# Side-chain swaps in a nanobody against a helix-turn-helix transcriptional regulator

Target, a helix-turn-helix transcriptional regulator from Eubacteriales: MNVTYKKLWKLLIDKQITAADIRRATELSSCTMSKLRHDEPVSITVLLKVAAVLDCDISDMCEFEKSSVDR

Starting nanobody (VHH): QVQLVESGGGLVQAGGSLRLSCAASGRGFSIKLIGWFRQAPGKERDIVAAILVRRGRTYYADSVKGRFTISRDNAKNTVYLQMNSLKPEDTAVYYCNADARDIYTGLGFESWGQGTQVTVSS

Here is the predicted structure of the unmutated complex.
């Protein structure tokens, strides 16, 4: 089962927020930001802090990918 | 800036209970995330439980789920951690954390309490 952060990146585009803005506000490492960009798992603490600065829920930022679709 | 004061820590035998309190005070803030972290000697500070304040969503570490309950008294600006069925591995300094940072306004801050010791003897 894979996680995707497509919802996060769409939300940022709609609100004209950059990845740099997130990193500055949350003080997340570049390694952690890379994991978000590449749909890699991050800690619940990371997700909570991103959700807090964006004033959203974790479910607004991520979901699990469908296993039967990717070919 | 917000100030956080923890209380309620102490020494308790395994199987016992403690209730931690974190009182938030200060001016001009809207807390967005508030919760508890803990740090055992020689280990990293890890999340225990948290509330995303606007929607009231709660989150718990797997190791405490079903034993600990986080709650918030909006009128008193206080968050609580009810800790039941305590185990020696719960021994740590417990820190309150409040995050009021907001990407849209550019206002806000993150604050930490000084910590309260919880010791669970076997």
């Amino acid at each position: 089962m894979n996680v995707t952060y497509k919802k996060l990146w769409k939300l940022l585009i709609d609100k004209q927020i950059t990845a740099a803005d997130i990193r500055r506000a949350t003080e997340l490492s570049s390694c952690t930001m890379s994991k978000l960009r590449h749909d890699e798992p991050v800690s619940i603490t990371v997700l909570l802090k991103v959700a807090a600065v964006l004033d959203c829920d974790i479910s607004d930022m991520c979901e699990f990918e469908k296993s039967s679709v990717d070919r | 800036q917000v100030q956080l004061v923890e209380s309620g820590g102490g020494l308790v035998q395994a199987g016992g209970s403690l209730r931690l309190s974190c009182a938030a005070s200060g001016r001009g803030f809207s807390i967005k995330l508030i919760g508890w972290f803990r740090q055992a000697p020689g280990k990293e500070r890890d999340i225990v439980a948290a509330i995303l304040v606007r929607r009231g969503r709660t989150y718990y570490a797997d190791s405490v789920k079903g034993r600990f309950t986080i709650s918030r008294d909006n009128a008193k600006n206080t968050v609580y951690l009810q800790m039941n069925s305590l185990k020696p591995e719960d021994t740590a300094v417990y820190y309150c954390n409040a995050d009021a940072r907001d990407i849209y306004t550019g206002l806000g801050f993150e604050s930490w309490g000084q910590g309260t010791q919880v010791t669970v003897s076997s």

Residues are numbered sequentially along each chain, not by an antibody scheme. The site covered two helical stretches of the target, around D21 to T26 and I44 to V53, and a loop bearing the acidic D55 and D57. In the starting design, binder K32 and L33 (CDR1) and L52 and Y59 (CDR2) lay against the second stretch, while binder R54 and R57 paired with the loop's acids. From CDR3, D99 and E110 formed salt bridges with target K49, and I103 reached the first stretch.

All structures and outcomes here came from computational prediction, and none was measured in an experiment.

## 1. L52->A/Y104->A

In the starting design, binder L52 rested against target L48, A51 and A52, while Y104 in CDR3 only grazed target K15 and I17. With both cut back to alanine, computed binding went down sharply.

The variant could not be placed on the target with confidence, so no new contacts could be read. Loss of the leucine's nonpolar contacts was a plausible cause, but the two swaps were not tested separately.

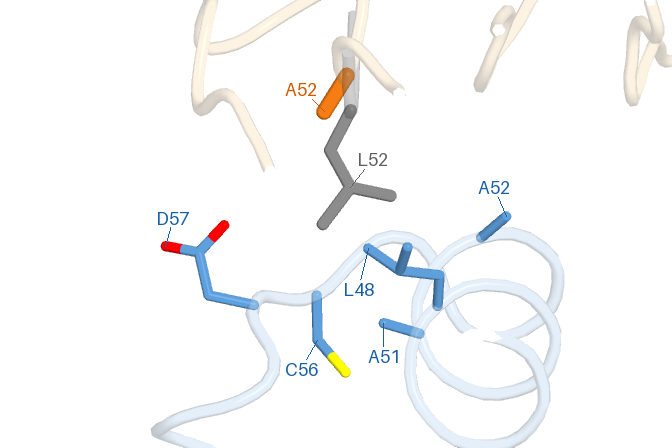
L52->A laid onto the earlier design's pose near target L48, A51 and A52, with the old side chain gray, the new one orange and target residues blue. Dashes in these pictures mark polar contacts in a single prediction; some don't hold up in repeat predictions, and the text doesn't count them.

## 2. D99->F/G106->R

Both swaps lay in CDR3, where D99 formed a salt bridge with target K49 and G106 had no stable contact. Computed binding went up, and the variant became the best design so far.

F99 lay against target K49, A52 and V53, whereas R106 sat near the like charge of target R24. A ring covering nonpolar surface may have been worth more than a second acid for K49, although the gain belonged to the pair.

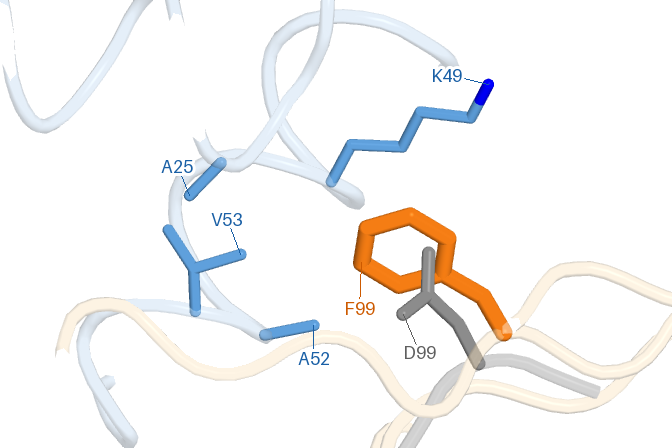
D99->F beside target A25, K49, A52 and V53.

## 3. F29->S/R101->Y

Binder F29 in CDR1 made no lasting contact, and R101 in CDR3 by now formed a salt bridge with target E27. The two swaps raised computed binding and were both carried forward.

S29 stayed off the target, while Y101 settled against target A25 and V53. CDR3 contacts also shifted: F99 gained target T26, R106 paired with target D21 and L107 met target R24, while I103 left target I17, D21 and I22. The tyrosine may have helped reseat the loop, but a contribution from S29 could not be excluded.

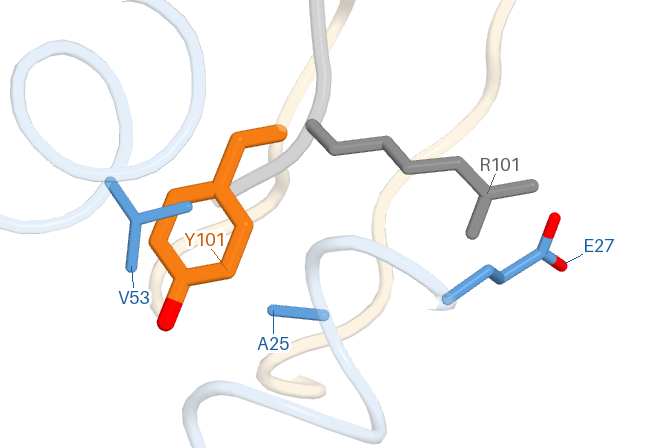
R101->Y with target A25, E27 and V53.

## 4. F99->M

The ring of binder F99 touched target T26, K49, A52 and V53, spanning both helical stretches. Computed binding went down with methionine in its place.

M99 kept T26 and K49 but lost A52 and V53. The backbone hydrogen bond between binder G108 and target A25 also disappeared. A slim, flexible chain probably filled this space less well than a broad ring.

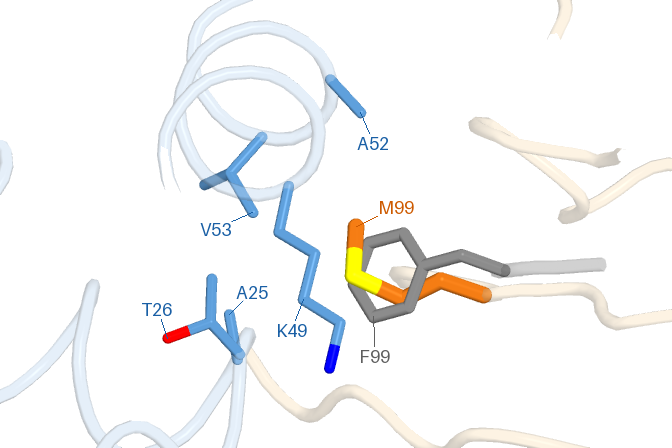
F99->M among target A25, T26, K49, A52 and V53.

## 5. E110->Y

E110 in CDR3 supplied the binder's remaining salt bridge to target K49. Swapping it for tyrosine caused a large drop in computed binding.

Y110 touched target T26 and K49 and hydrogen-bonded to the T26 backbone, while binder F99 lost contact with K49. The new contacts apparently could not make up for leaving the lysine without an acidic partner.

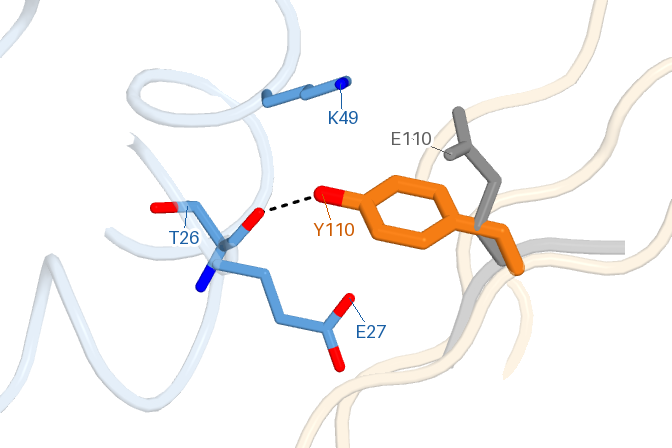
E110->Y near target T26, E27 and K49.

## 6. F99->L/G108->S

This variant changed binder F99, which spanned the two stretches, and G108, whose backbone hydrogen-bonded to that of target A25. Computed binding fell steeply.

L99 reached only target K49, and S108 merely brushed target R24 and A25, without the hydrogen bond. Leucine probably covered too little surface, and a side chain at 108 may have hindered the close approach that glycine allows. Their separate effects were unresolved.

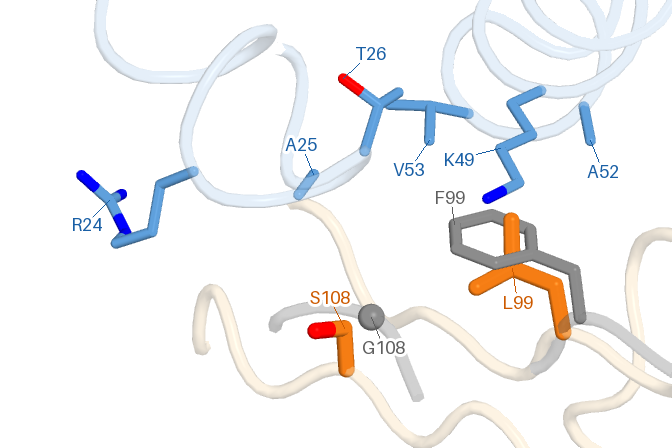
F99->L/G108->S with target R24, A25, T26, K49, A52 and V53.

## 7. R106->Y

Binder R106 formed a salt bridge with target D21 in the first helical stretch. With tyrosine there, computed binding went down.

Y106 found no stable partner, and neighbouring L107 lost its contact with target R24. The positive charge likely helped tether this part of CDR3, which a neutral ring could not do.

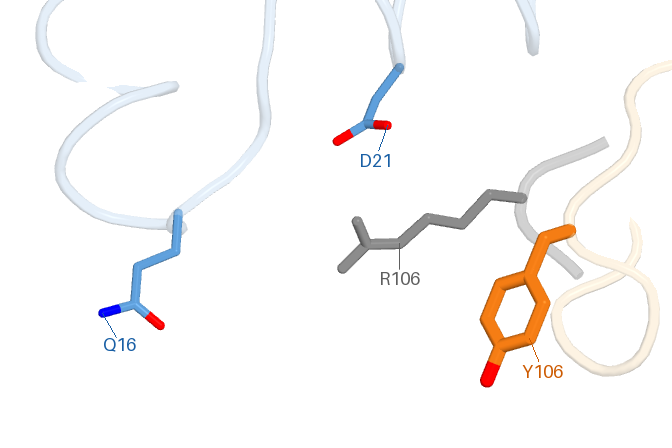
R106->Y near target Q16 and D21.

## 8. K32->W/R55->W

Binder K32 touched target A52. R55 in CDR2 held target D55 through a salt bridge and a hydrogen bond to its backbone, and also touched target C56. Tryptophan at both positions sent computed binding far down.

W32 contacted target A52 and V53, but W55 kept only C56. Losing the polar hold on the acidic loop was a likely cost, though the added bulk at 32 may also have mattered.

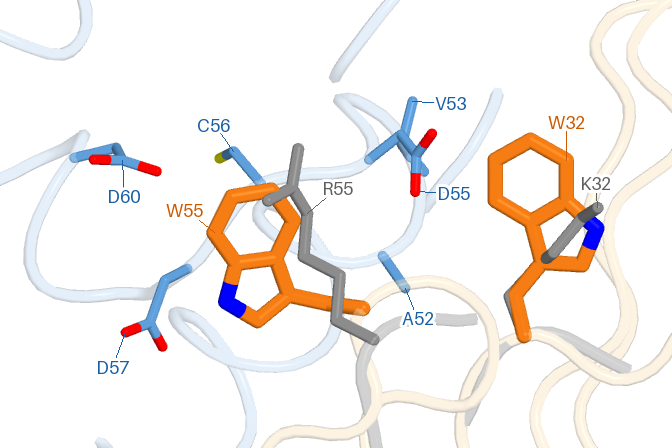
K32->W/R55->W beside target A52, V53, D55 and C56.

## 9. F99->I

Isoleucine replaced binder F99, the contact for target T26, K49, A52 and V53. Computed binding dropped by a large margin.

I99 retained only K49. Elsewhere, binder L33 lost target K49, and binder R55 exchanged its salt bridge with target D55 for bridges with D57 and D60. Nonpolar character alone thus seemed insufficient at 99, where the branched chain lacked the ring's reach.

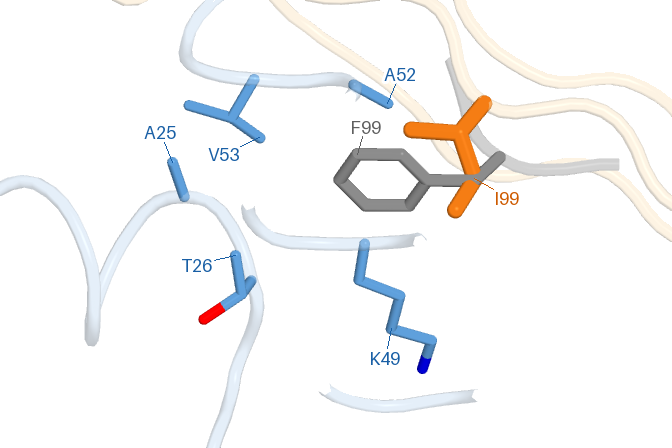
F99->I among target A25, T26, K49, A52 and V53.

## 10. Y59->D/Y101->A

Two binder tyrosines were swapped: Y59, which lay on target I44 and L48, and Y101, which lay on target A25 and V53. Computed binding went down markedly.

D59 kept only L48, A101 hardly reached V53, and binder R57 lost its salt bridge with target D57. Each swap removed a ring from nonpolar surface, and one put a charge there, so either could have driven the loss.

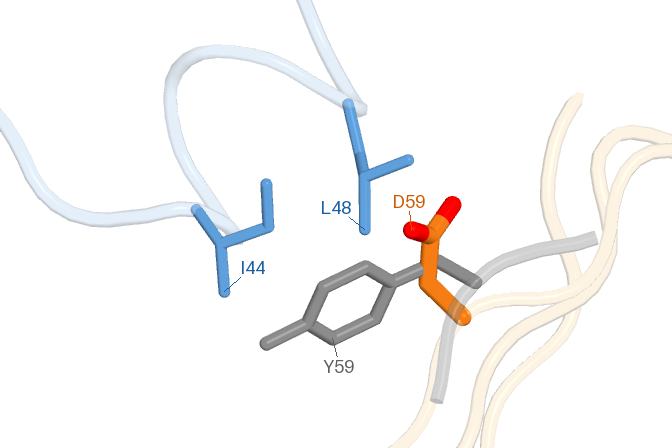
Y59->D beside target I44 and L48.

## 11. L52->F/R106->T

Binder L52 sat against target L48, A51 and A52, and binder R106 paired with target D21. Together, the swaps lowered computed binding.

F52 kept the leucine's partners, whereas T106 lost the salt bridge and only skimmed target R24 and A25. Binder K32, L33 and R55 also lost contacts. The missing charge could account for the decline, as suggested by variant 7, but the larger ring may also have displaced its neighbours.

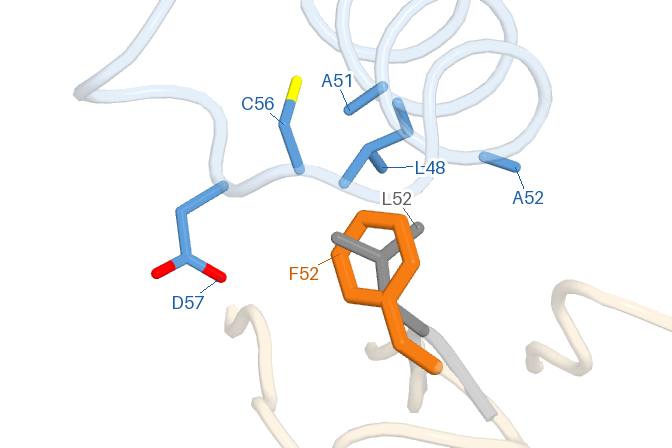
L52->F with target L48, A51, A52, C56 and D57.

## 12. K32->R

K32 in CDR1 leaned on target A52, near the end of the second helical stretch. Computed binding went up with arginine, and this swap joined those of variants 2 and 3 in the best design so far.

R32 kept that contact and added hydrogen bonds to the backbone of target A52 and V53. Carbonyl groups at a helix end often lack partners within the helix, and arginine's broad head can donate to several at once. With the charge unchanged, that geometry was the likely benefit.

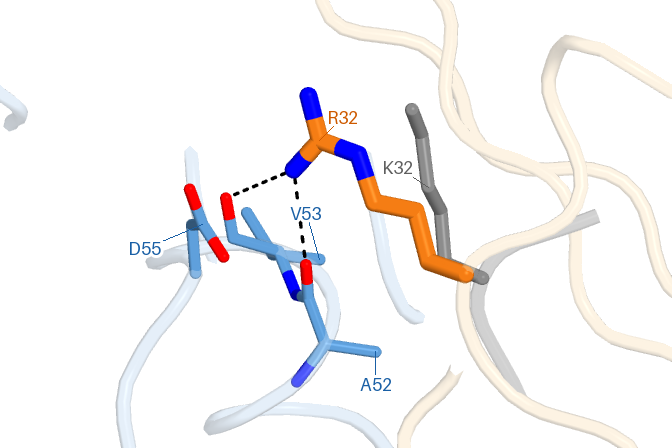
K32->R beside target A52, V53 and D55.

## 13. R57->H/R106->K

Binder R57 and R106 formed salt bridges with target D57 and D21, respectively. Computed binding was essentially unchanged by the swaps, and neither was kept.

K106 preserved the bridge to D21, suggesting that either basic residue could serve. H57 still touched target D57 without a salt bridge, and framework I47 gained a contact with target I44. The bridge at 57 was therefore perhaps dispensable, or its loss was offset.

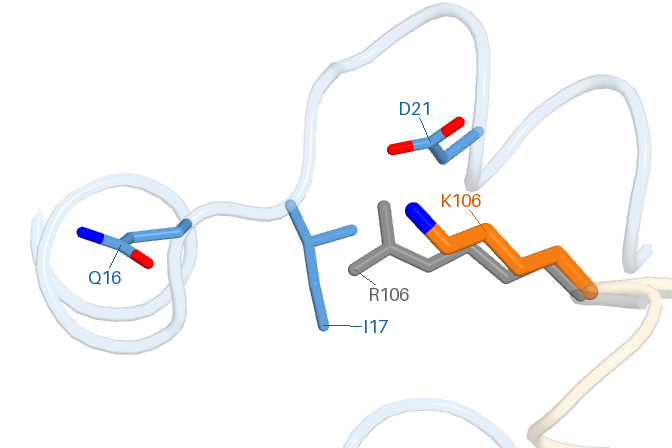
R106->K near target Q16, I17 and D21.

## 14. Y59->R/Y101->S

Binder Y59 covered target I44 and L48, and binder Y101 covered target A25 and V53. Arginine and serine in their places brought a steep fall in computed binding.

R59 made only glancing contact with target I44, L48 and I58. S101 hydrogen-bonded to the backbone of target A25 but lost the ring's packing. As in variant 10, at least one tyrosine appeared important, though neither was tested alone.

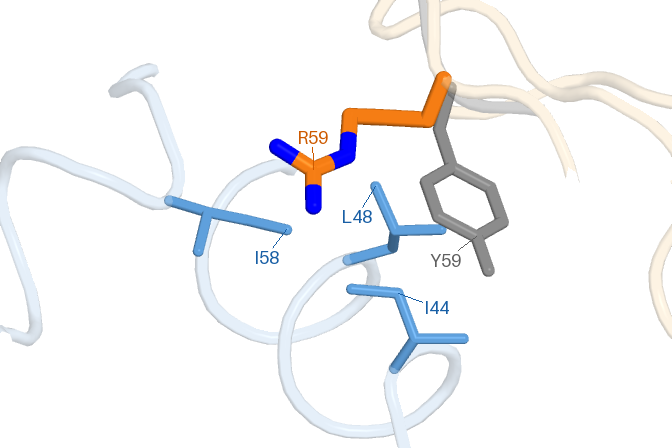
Y59->R with target I44, L48 and I58.

## 15. F99->T

Binder F99, lying across target T26, K49, A52 and V53, was swapped for the small, polar threonine. Computed binding went down.

T99 scarcely reached even K49, again consistent with a need for the ring's coverage. The contacts did not explain why threonine cost less than isoleucine had.

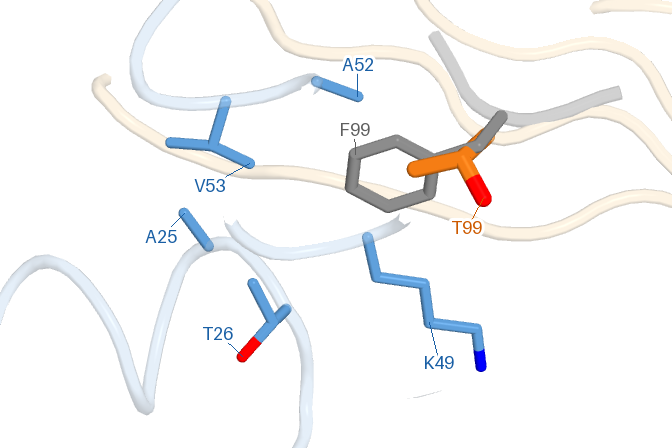
F99->T among target A25, T26, K49, A52 and V53.

## 16. L52->Y/L107->R

Binder L52 contacted target L48, A51 and A52, while L107 in CDR3 by now only brushed target R24 and A25. The variant showed lower computed binding.

Y52 kept the leucine's partners and added a hydrogen bond to the backbone of target L48, and R107 remained peripheral. Binder L33 lost target K49, as in the F52 variant. A ring at 52 may crowd this patch, but both aromatic swaps came with a second change.

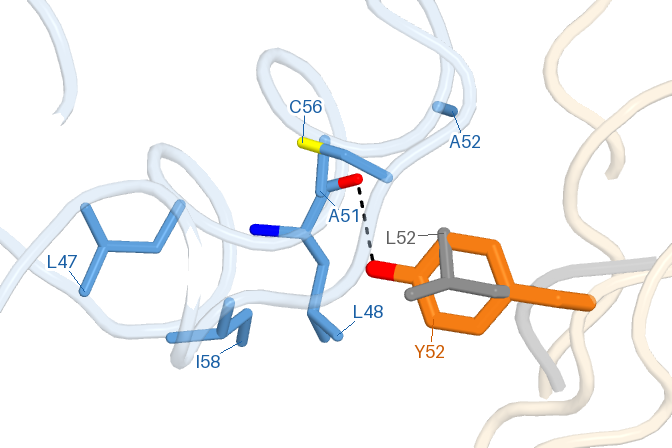
L52->Y beside target L48, A51, A52 and C56.

## 17. G108->I/E110->D

Binder G108 shared a backbone hydrogen bond with target A25, and binder E110 paired with target K49. After both were swapped, computed binding went down sharply.

I108 touched A25 but lost the hydrogen bond, while D110 kept the salt bridge. Binder Y101 lost target V53, and binder R106 came near the like-charged target R24. Bulk at 108 probably shifted the loop, although the shorter acid could also have strained it.

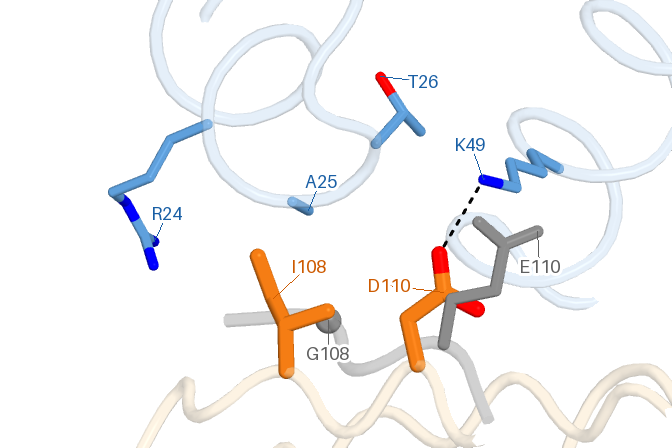
G108->I/E110->D with target R24, A25, T26 and K49.

## 18. I103->P

I103 in CDR3 had no persistent target contact in the best design so far. Proline left computed binding about level and was not adopted.

P103 made no stable contact either. The position apparently lay outside the interface by this stage and tolerated a more constrained backbone.

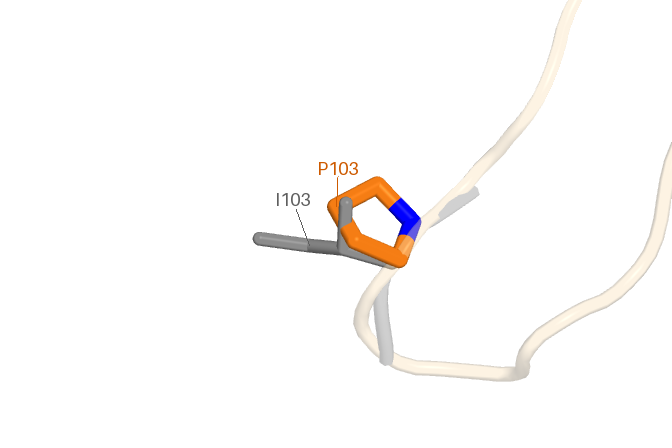
I103->P, with no target residue close enough to be drawn.

## The final design and what the predictions favor

The best design overall was variant 12, carrying F29->S/K32->R/D99->F/R101->Y/G106->R. Its computed binding was far above that of the start, and its interface was predicted with confidence.

Final sequence: QVQLVESGGGLVQAGGSLRLSCAASGRGSSIRLIGWFRQAPGKERDIVAAILVRRGRTYYADSVKGRFTISRDNAKNTVYLQMNSLKPEDTAVYYCNAFAYDIYTRLGFESWGQGTQVTVSS

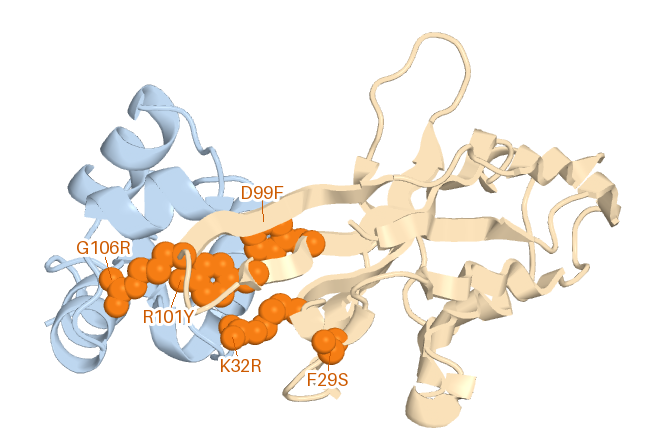
The whole final complex, with the target pale blue, the binder pale orange and side chains that differ from the start as orange spheres.

The predictions favor a binder that covers the target's nonpolar helical surface with well-fitted side chains. The clearest case is phenylalanine at binder 99, spanning target T26, K49, A52 and V53. Paired swaps also support tyrosine at 101 over target A25 and V53, tyrosine at 59 over target I44 and L48, and leucine at 52 against target L48, A51 and A52.

Around that core, they favor matched polar groups: arginine at binder 32 for the backbone of target A52 and V53, glutamate at 110 for target K49, and a basic residue at 106 for target D21. Arginine at 55, facing target D55, and glycine at 108, bonded to the backbone of target A25, also appear worth keeping, though neither was changed alone.

They disfavor the nonaromatic residues tried at 99 and loss of charge at 106 or 110. Less certainly, they disfavor any side chain at 108, alanine or a ring at 52, and small or charged replacements for the two tyrosines. An added hydrogen bond did not rescue computed binding in variants that gave up a salt bridge or aromatic packing.